User: The target is holo-[acyl-carrier-protein] synthase from Egibacter rhizosphaerae.

Target sequence: MVGVGVDAIEIVRVRLALARTPSLVERLWTAAEGVHCTAPDGDLRVGSLATRFAAKEAVAKALGSGFHGFGFTDVEVVANADGKPEVVLHAGAAARAEEEGIARVHLSLSRTRDLALAQAVAVGAPR

Starting antibody Fv, numbered sequentially along each chain: VH: QVQLQQPGAELVKPGASVKLSCKASGYTIEDYPMHWVKQRPGHGLEWIGEILSELNYINYNEKIQKKATLTADKSSSTAFMQLSSLTSEDSAVYYCAREDSDGYLGVWGAGTTVTVSS VL: DILLTQSPAILSVSPGERVSFSCRASQSVRNYLHWYQQRTNGSPRLLIKYISTLFSGIPSRFSGSGSGTDFTLSINSVESEDIANYYCQQTHGRLSTFGSGTKLEIK

This is the structural model for those sequences.
Amino acid sequence: MVGVGVDAIEIVRVRLALARTPSLVERLWTAAEGVHCTAPDGDLRVGSLATRFAAKEAVAKALGSGFHGFGFTDVEVVANADGKPEVVLHAGAAARAEEEGIARVHLSLSRTRDLALAQAVAVGAPR
Amino acid sequence: QVQLQQPGAELVKPGASVKLSCKASGYTIEDYPMHWVKQRPGHGLEWIGEILSELNYINYNEKIQKKATLTADKSSSTAFMQLSSLTSEDSAVYYCAREDSDGYLGVWGAGTTVTVSS
Amino acid sequence: DILLTQSPAILSVSPGERVSFSCRASQSVRNYLHWYQQRTNGSPRLLIKYISTLFSGIPSRFSGSGSGTDFTLSINSVESEDIANYYCQQTHGRLSTFGSGTKLEIK
């Protein structure tokens, strides 16, 4: 284990921020995440956006740097075939993981009606 | 009447750190992104980064050395940028500016002139 | 990283003339292109947002046009108070950048 990160955020804070600054959807989430978190009627699934926000923060903490040298869209939350959330690192985030000897980042998400929570565990290669 | 107040000048020695302040009035500082912009004498504008403290979101210009650390304090209505390991290339005017929407900057501080002298 | 190139570096015109400022982006910035004025010893001030929308309090002699990668700021009839540096800014995506600037001088 190379690093661990945890983050929690109140879903209402994400909702209010998006209402004030709608462009944050494009600035903090990838296009794929935005599509995934948008209902067929065009409404944002703010709870889903909030868990992904917490995930990105948790991953940045697990990498040891925070968001220096990469941004929120360089940490992407995807679902595997079973619907389990996984992390894909892009650009500067991928470079940071390589620099730190990190081979994989494991992710766990949870939320209540009011709170989104994420934990990330960064692990090295077996060498 | 959103206003941003910055001290006019800071004189610092090479290798030191300085913490620049930007006091906001007329709105709640955590509700909108605060941006920081550098301008060296005779040069254009260089975007440093932004902070949205409501979400603990900070976004730095990755093409510039990691000189800056952005923070904000709601209780004092003040945003801060700490610049570390100062060199002569850090001598500049540093502006804070509040984002109105979609990244454009409708309200600017008067700027703080940082002079790094040996 | 999106590079904004402004040309020319200096514009010198007579009062009352029409002037245009060019800003070219290294890739599409869609409509997230904004213009600022900075007078000597002053802070930048927003003139135009979203290519062509005048910001509150900006005189109607200012206008903007363009799309994608090529953008223009125009002053219909230049006044002496318009002596300043003019900058474009893009806010497409995560990293914001400013153009190199164009200085307006009055003959």

Advisor: All structures and outcomes here are a structural model's predictions, plausible but unconfirmed by measurement.

User: What does heavy-chain Y32M, in CDR-H1, do in the first round?

Advisor: Computed binding is essentially unchanged, so the starting design remains the parent. Tyr32 only grazes target Arg20, and methionine does likewise while also brushing Thr21.

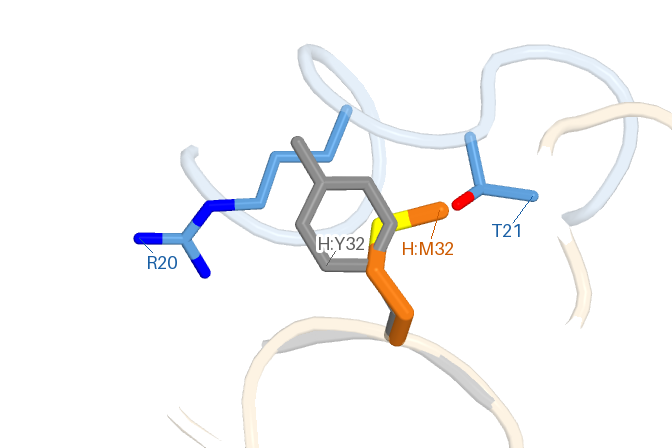
Heavy-chain Y32M, with the old side chain gray, the new one orange, and target Arg20 and Thr21 blue. These views use one predicted model apiece and draw its polar contacts as dashes; the text counts only contacts that most of the models share.

User: What about heavy-chain N56G in CDR-H2 with S101T in CDR-H3?

Advisor: The modelled interface improves, and both substitutions enter the parent. Asn56 skims target Arg13 and Glu57, while glycine keeps only the latter. Thr101 retains serine's faint contact with target Pro22 and adds one with Arg20. These marginal contacts hardly explain the gain, and neither substitution can be credited alone.

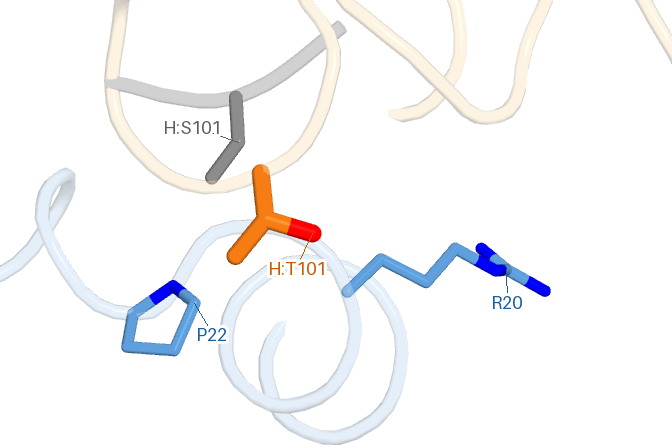
Heavy-chain S101T beside target Arg20 and Pro22.

User: And heavy-chain Y32D?

Advisor: Computed binding goes down, so the parent stays. In this parent, Tyr32 rests against target Arg20. Aspartate forms a salt bridge there instead, but heavy-chain Asp31 loses its own, and heavy-chain Arg98 ends up near the like-charged Arg20. The substitution probably just relocates a bridge while sacrificing packing.

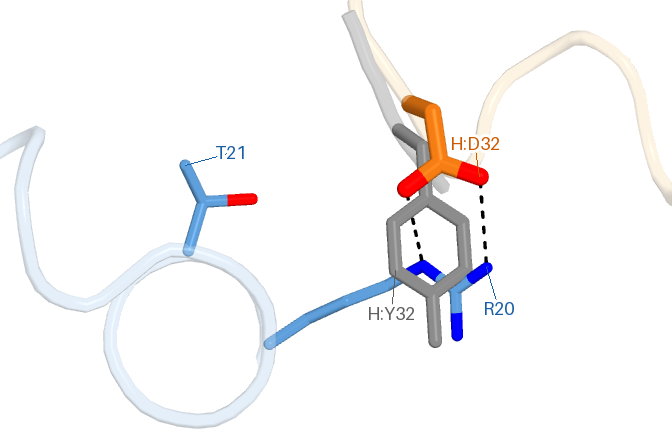
Heavy-chain Y32D with target Arg20 and Thr21.

User: How does heavy-chain D31V fare with light-chain R30M, in CDR-L1?

Advisor: The modelled interface deteriorates, and the pair is dropped. Val31 still lies against target Arg20 but cannot form aspartate's salt bridge. Light-chain Met30 gives up arginine's bridge to target Glu26 and finds no stable contact. Losing two charge pairs is the likely cost, though their shares are unknown.

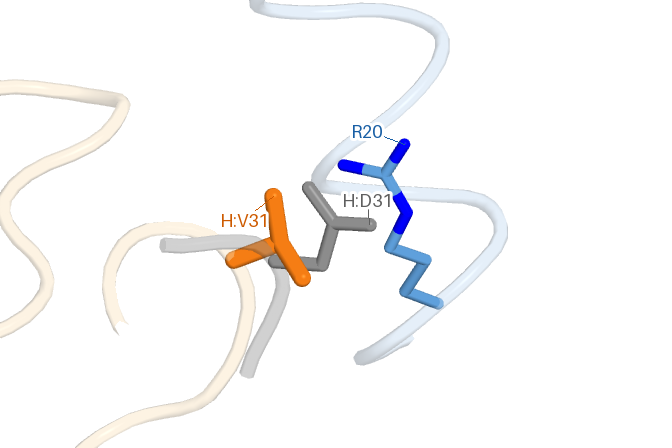
Heavy-chain D31V next to target Arg20.

User: What happens with heavy-chain E99D, in CDR-H3?

Advisor: Computed binding goes down sharply, and Glu99 stays. Both acids form a salt bridge with target Arg27, so the contacts alone do not explain the drop. Aspartate is one methylene shorter and may hold the bridge only with strained geometry.

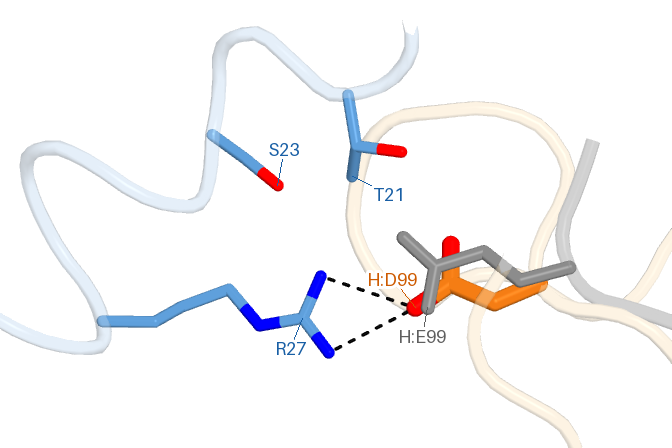
Heavy-chain E99D with target Thr21, Ser23 and Arg27.

User: And heavy-chain L52M, in CDR-H2?

Advisor: The modelled interface deteriorates badly, so the parent keeps leucine. Leu52 sits against target Leu24, whereas methionine meets Ala17 instead. Both are hydrophobic, which suggests that leucine's compact, branched shape matters here.

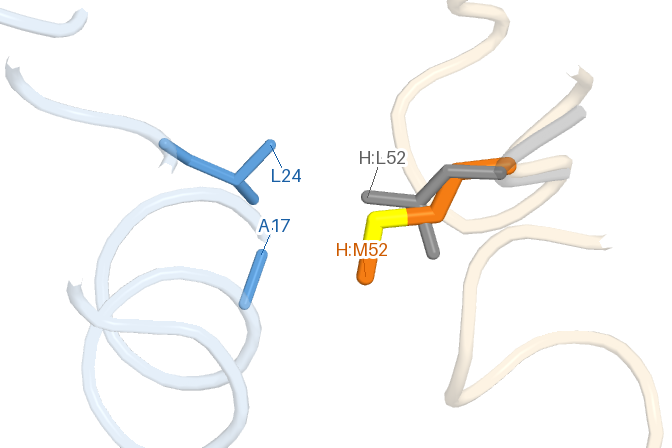
Heavy-chain L52M with target Ala17 and Leu24.

User: What comes of heavy-chain E50D in CDR-H2 plus D102G in CDR-H3?

Advisor: Computed binding goes down, and neither is kept. Asp50 preserves glutamate's salt bridge with target Arg27. Asp102 nestles against target Ser23 and hydrogen-bonds to it, including its backbone, while glycine makes no lasting contact. Those lost bonds may be responsible, but the shorter acid at 50 could contribute.

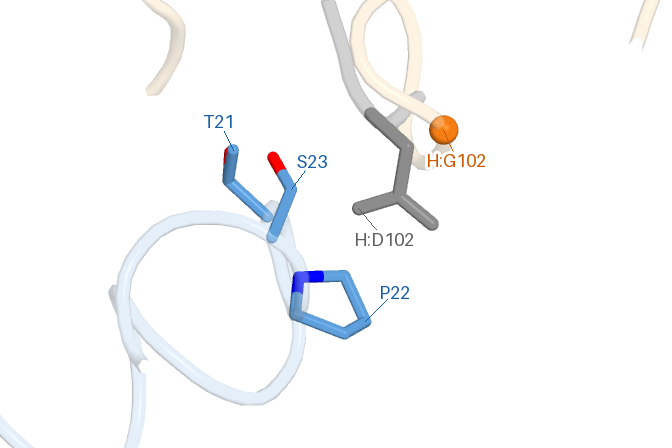
Heavy-chain D102G near target Thr21, Pro22 and Ser23.

User: Suppose heavy-chain E50D comes with Y57W, also in CDR-H2?

Advisor: The modelled interface deteriorates severely, and the parent stands. There, Glu50 pairs with target Arg27, and Tyr57 lies against target Leu28 and Phe72. The variant cannot be placed reliably, so its contacts are unknown. Tryptophan may be too bulky for that patch, although this round does not isolate it.

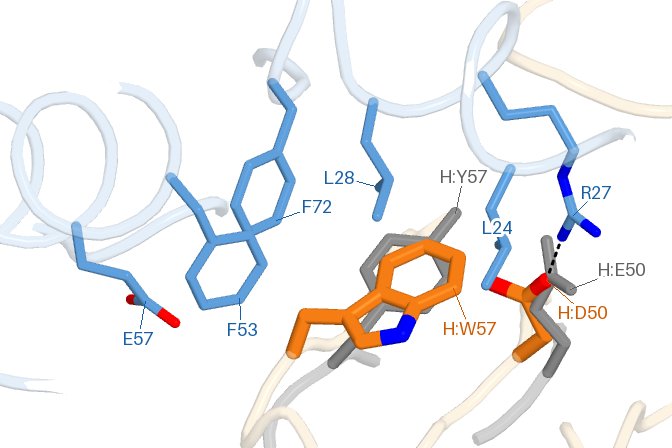
Heavy-chain Y57W and E50D with target residues including Arg27, Leu28 and Phe72.

User: How about heavy-chain L52F with D102T?

Advisor: Computed binding goes down steeply, so both are discarded. Phe52 keeps leucine's contact with target Leu24 and adds Ala17. Thr102 scarcely reaches target Ser23, losing aspartate's hydrogen bonds. Crowding by the ring, the missing bonds, or both could account for the result.

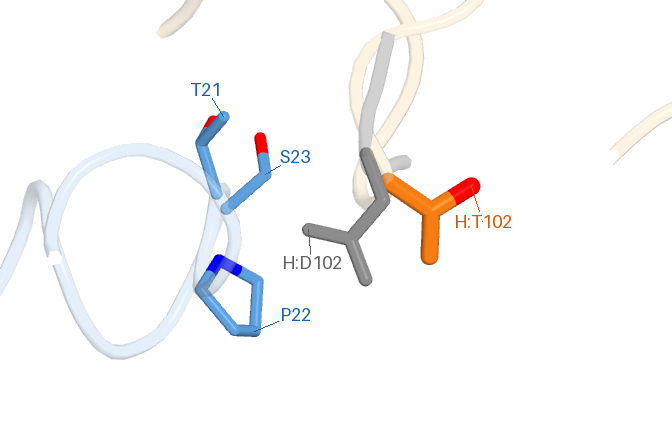
Heavy-chain D102T near target Thr21, Pro22 and Ser23.

User: What about heavy-chain L55M in CDR-H2 with light-chain R94F in CDR-L3?

Advisor: The modelled interface deteriorates, leaving the parent as it is. Leu55 contacts target Arg13, Val14, Ala17 and Phe53, and methionine trades Arg13 for Ile9 and Leu28. Light-chain Phe94 keeps arginine's contact with target Gly71 and adds Phe70. Touching more residues apparently need not mean fitting better, and the contacts do not reveal which substitution hurts.

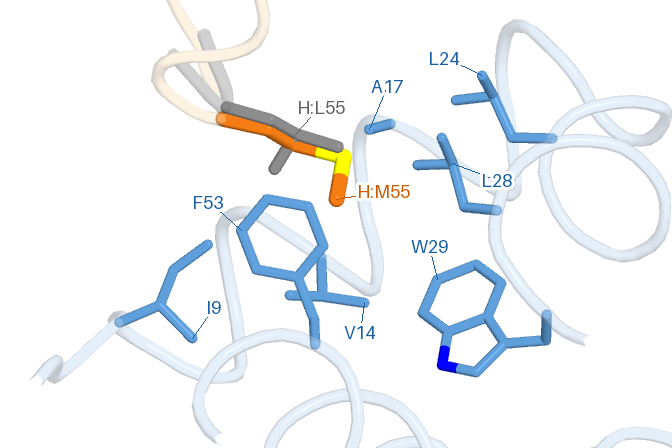
Heavy-chain L55M among target residues including Ile9, Val14, Ala17, Leu28 and Phe53.

User: What does heavy-chain Y104R, in CDR-H3, do?

Advisor: Computed binding goes up, and this variant becomes the parent. Tyr104 has no persistent contact with the target, while arginine lies near target Arg27. Like charges would ordinarily repel, so the contacts leave this gain unexplained.

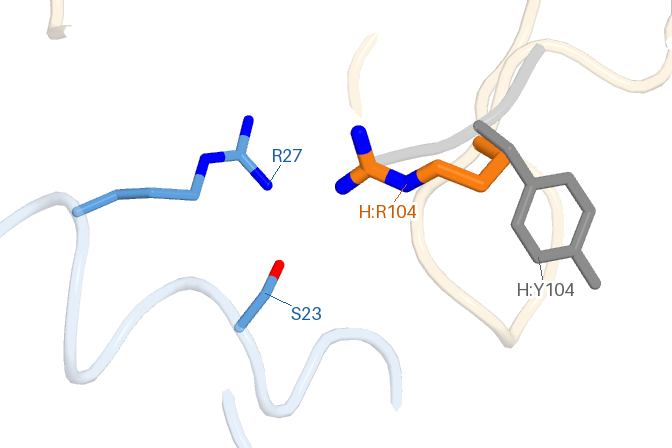
Heavy-chain Y104R with target Ser23 and Arg27.

User: And heavy-chain E54Q with L55K, both in CDR-H2?

Advisor: The modelled interface deteriorates greatly, and neither carries forward. In the parent, Glu54 leans on target Arg13, and Leu55 covers target Arg13, Val14, Ala17 and Phe53. No dependable arrangement emerges for the variant. Lysine would bring a positive charge into a largely hydrophobic patch beside an arginine, a plausible penalty, though glutamine's part cannot be separated.

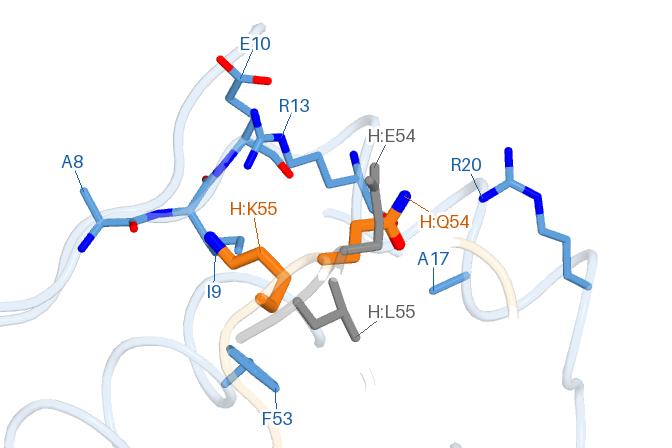
Heavy-chain L55K and E54Q, overlaid on the parent's pose, with target residues including Ile9, Arg13, Ala17 and Phe53.

User: How do heavy-chain D31S and Y32N fare together?

Advisor: Computed binding goes down a long way, so the parent is retained. Ser31 still touches target Arg20, but a backbone hydrogen bond replaces aspartate's salt bridge. Asn32 only grazes the arginine that tyrosine packs against. Giving up both charge pairing and packing probably loosens the hold on Arg20.

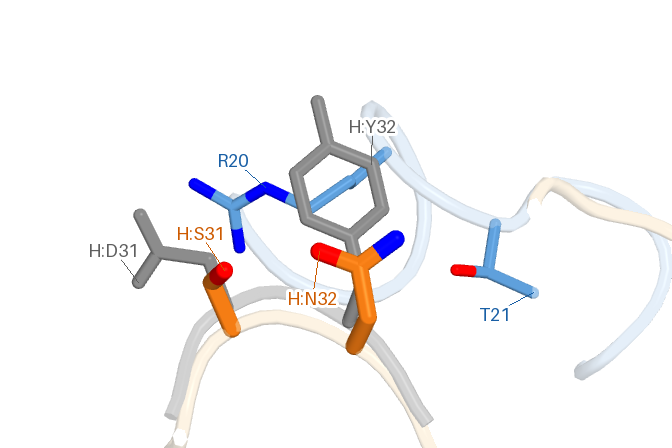
Heavy-chain D31S and Y32N beside target Arg20 and Thr21.

User: What about heavy-chain E54L with light-chain Y32K, in CDR-L1?

Advisor: The modelled interface improves, and both join the parent. Where Glu54 rests only on target Arg13, leucine spans Arg13, Leu16 and Ala17 and makes a backbone hydrogen bond to Arg13. Neighbouring heavy-chain Leu55 also gains target Ile9. Light-chain Lys32 turns tyrosine's hydrogen bond with target Glu26 into a salt bridge. Broader hydrophobic cover of the helix and the new charge pair could each help, but neither is tested alone.

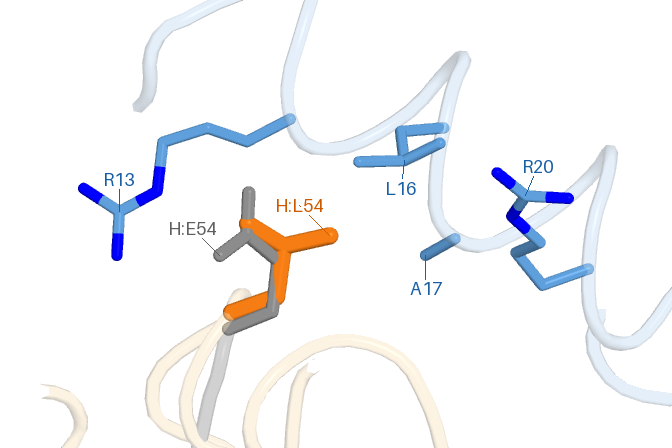
Heavy-chain E54L with target Arg13, Leu16, Ala17 and Arg20.

User: Which design is best overall?

Advisor: The one carrying heavy-chain E54L, N56G, S101T and Y104R with light-chain Y32K. Its computed binding is far above the starting design's, and its interface is predicted with confidence.

Final sequences: VH: QVQLQQPGAELVKPGASVKLSCKASGYTIEDYPMHWVKQRPGHGLEWIGEILSLLGYINYNEKIQKKATLTADKSSSTAFMQLSSLTSEDSAVYYCAREDTDGRLGVWGAGTTVTVSS VL: DILLTQSPAILSVSPGERVSFSCRASQSVRNKLHWYQQRTNGSPRLLIKYISTLFSGIPSRFSGSGSGTDFTLSINSVESEDIANYYCQQTHGRLSTFGSGTKLEIK

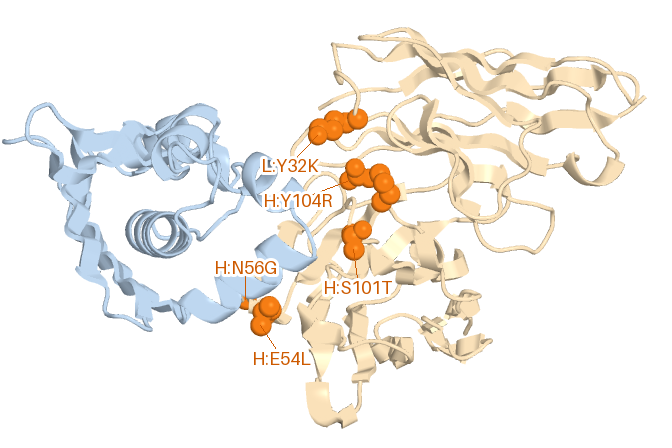
The whole final complex, with the target pale blue, the binder pale orange, and side chains that differ from the start as orange spheres.

User: What does this target want from a binder?

Advisor: The predictions favor a hydrophobic CDR-H2 against the target's helices. Heavy-chain Leu54 and Leu55 together cover target Ile9, Arg13, Val14, Leu16, Ala17 and Phe53, while heavy-chain Tyr57 meets target Leu28 and Phe72.

Around that patch, they favor complementary charges: heavy-chain Glu50 and Glu99 for target Arg27, and light-chain Lys32 for target Glu26. Heavy-chain Tyr32 supplies a large side chain against target Arg20, while heavy-chain Glu62 and light-chain Arg94 rest on the target loop from Gly69 to Gly71. Heavy-chain Arg104 is also favored, for unclear reasons.

In the heavy chain, single substitutions argue against shortening Glu99, replacing Leu52 with methionine, or putting aspartate at 32. Paired substitutions suggest, less certainly, keeping heavy-chain Asp31 and Asp102 and avoiding lysine at 55 or tryptophan at 57. Even conservative swaps can be costly in these predictions, so side-chain length and shape appear to matter alongside charge and hydrophobicity.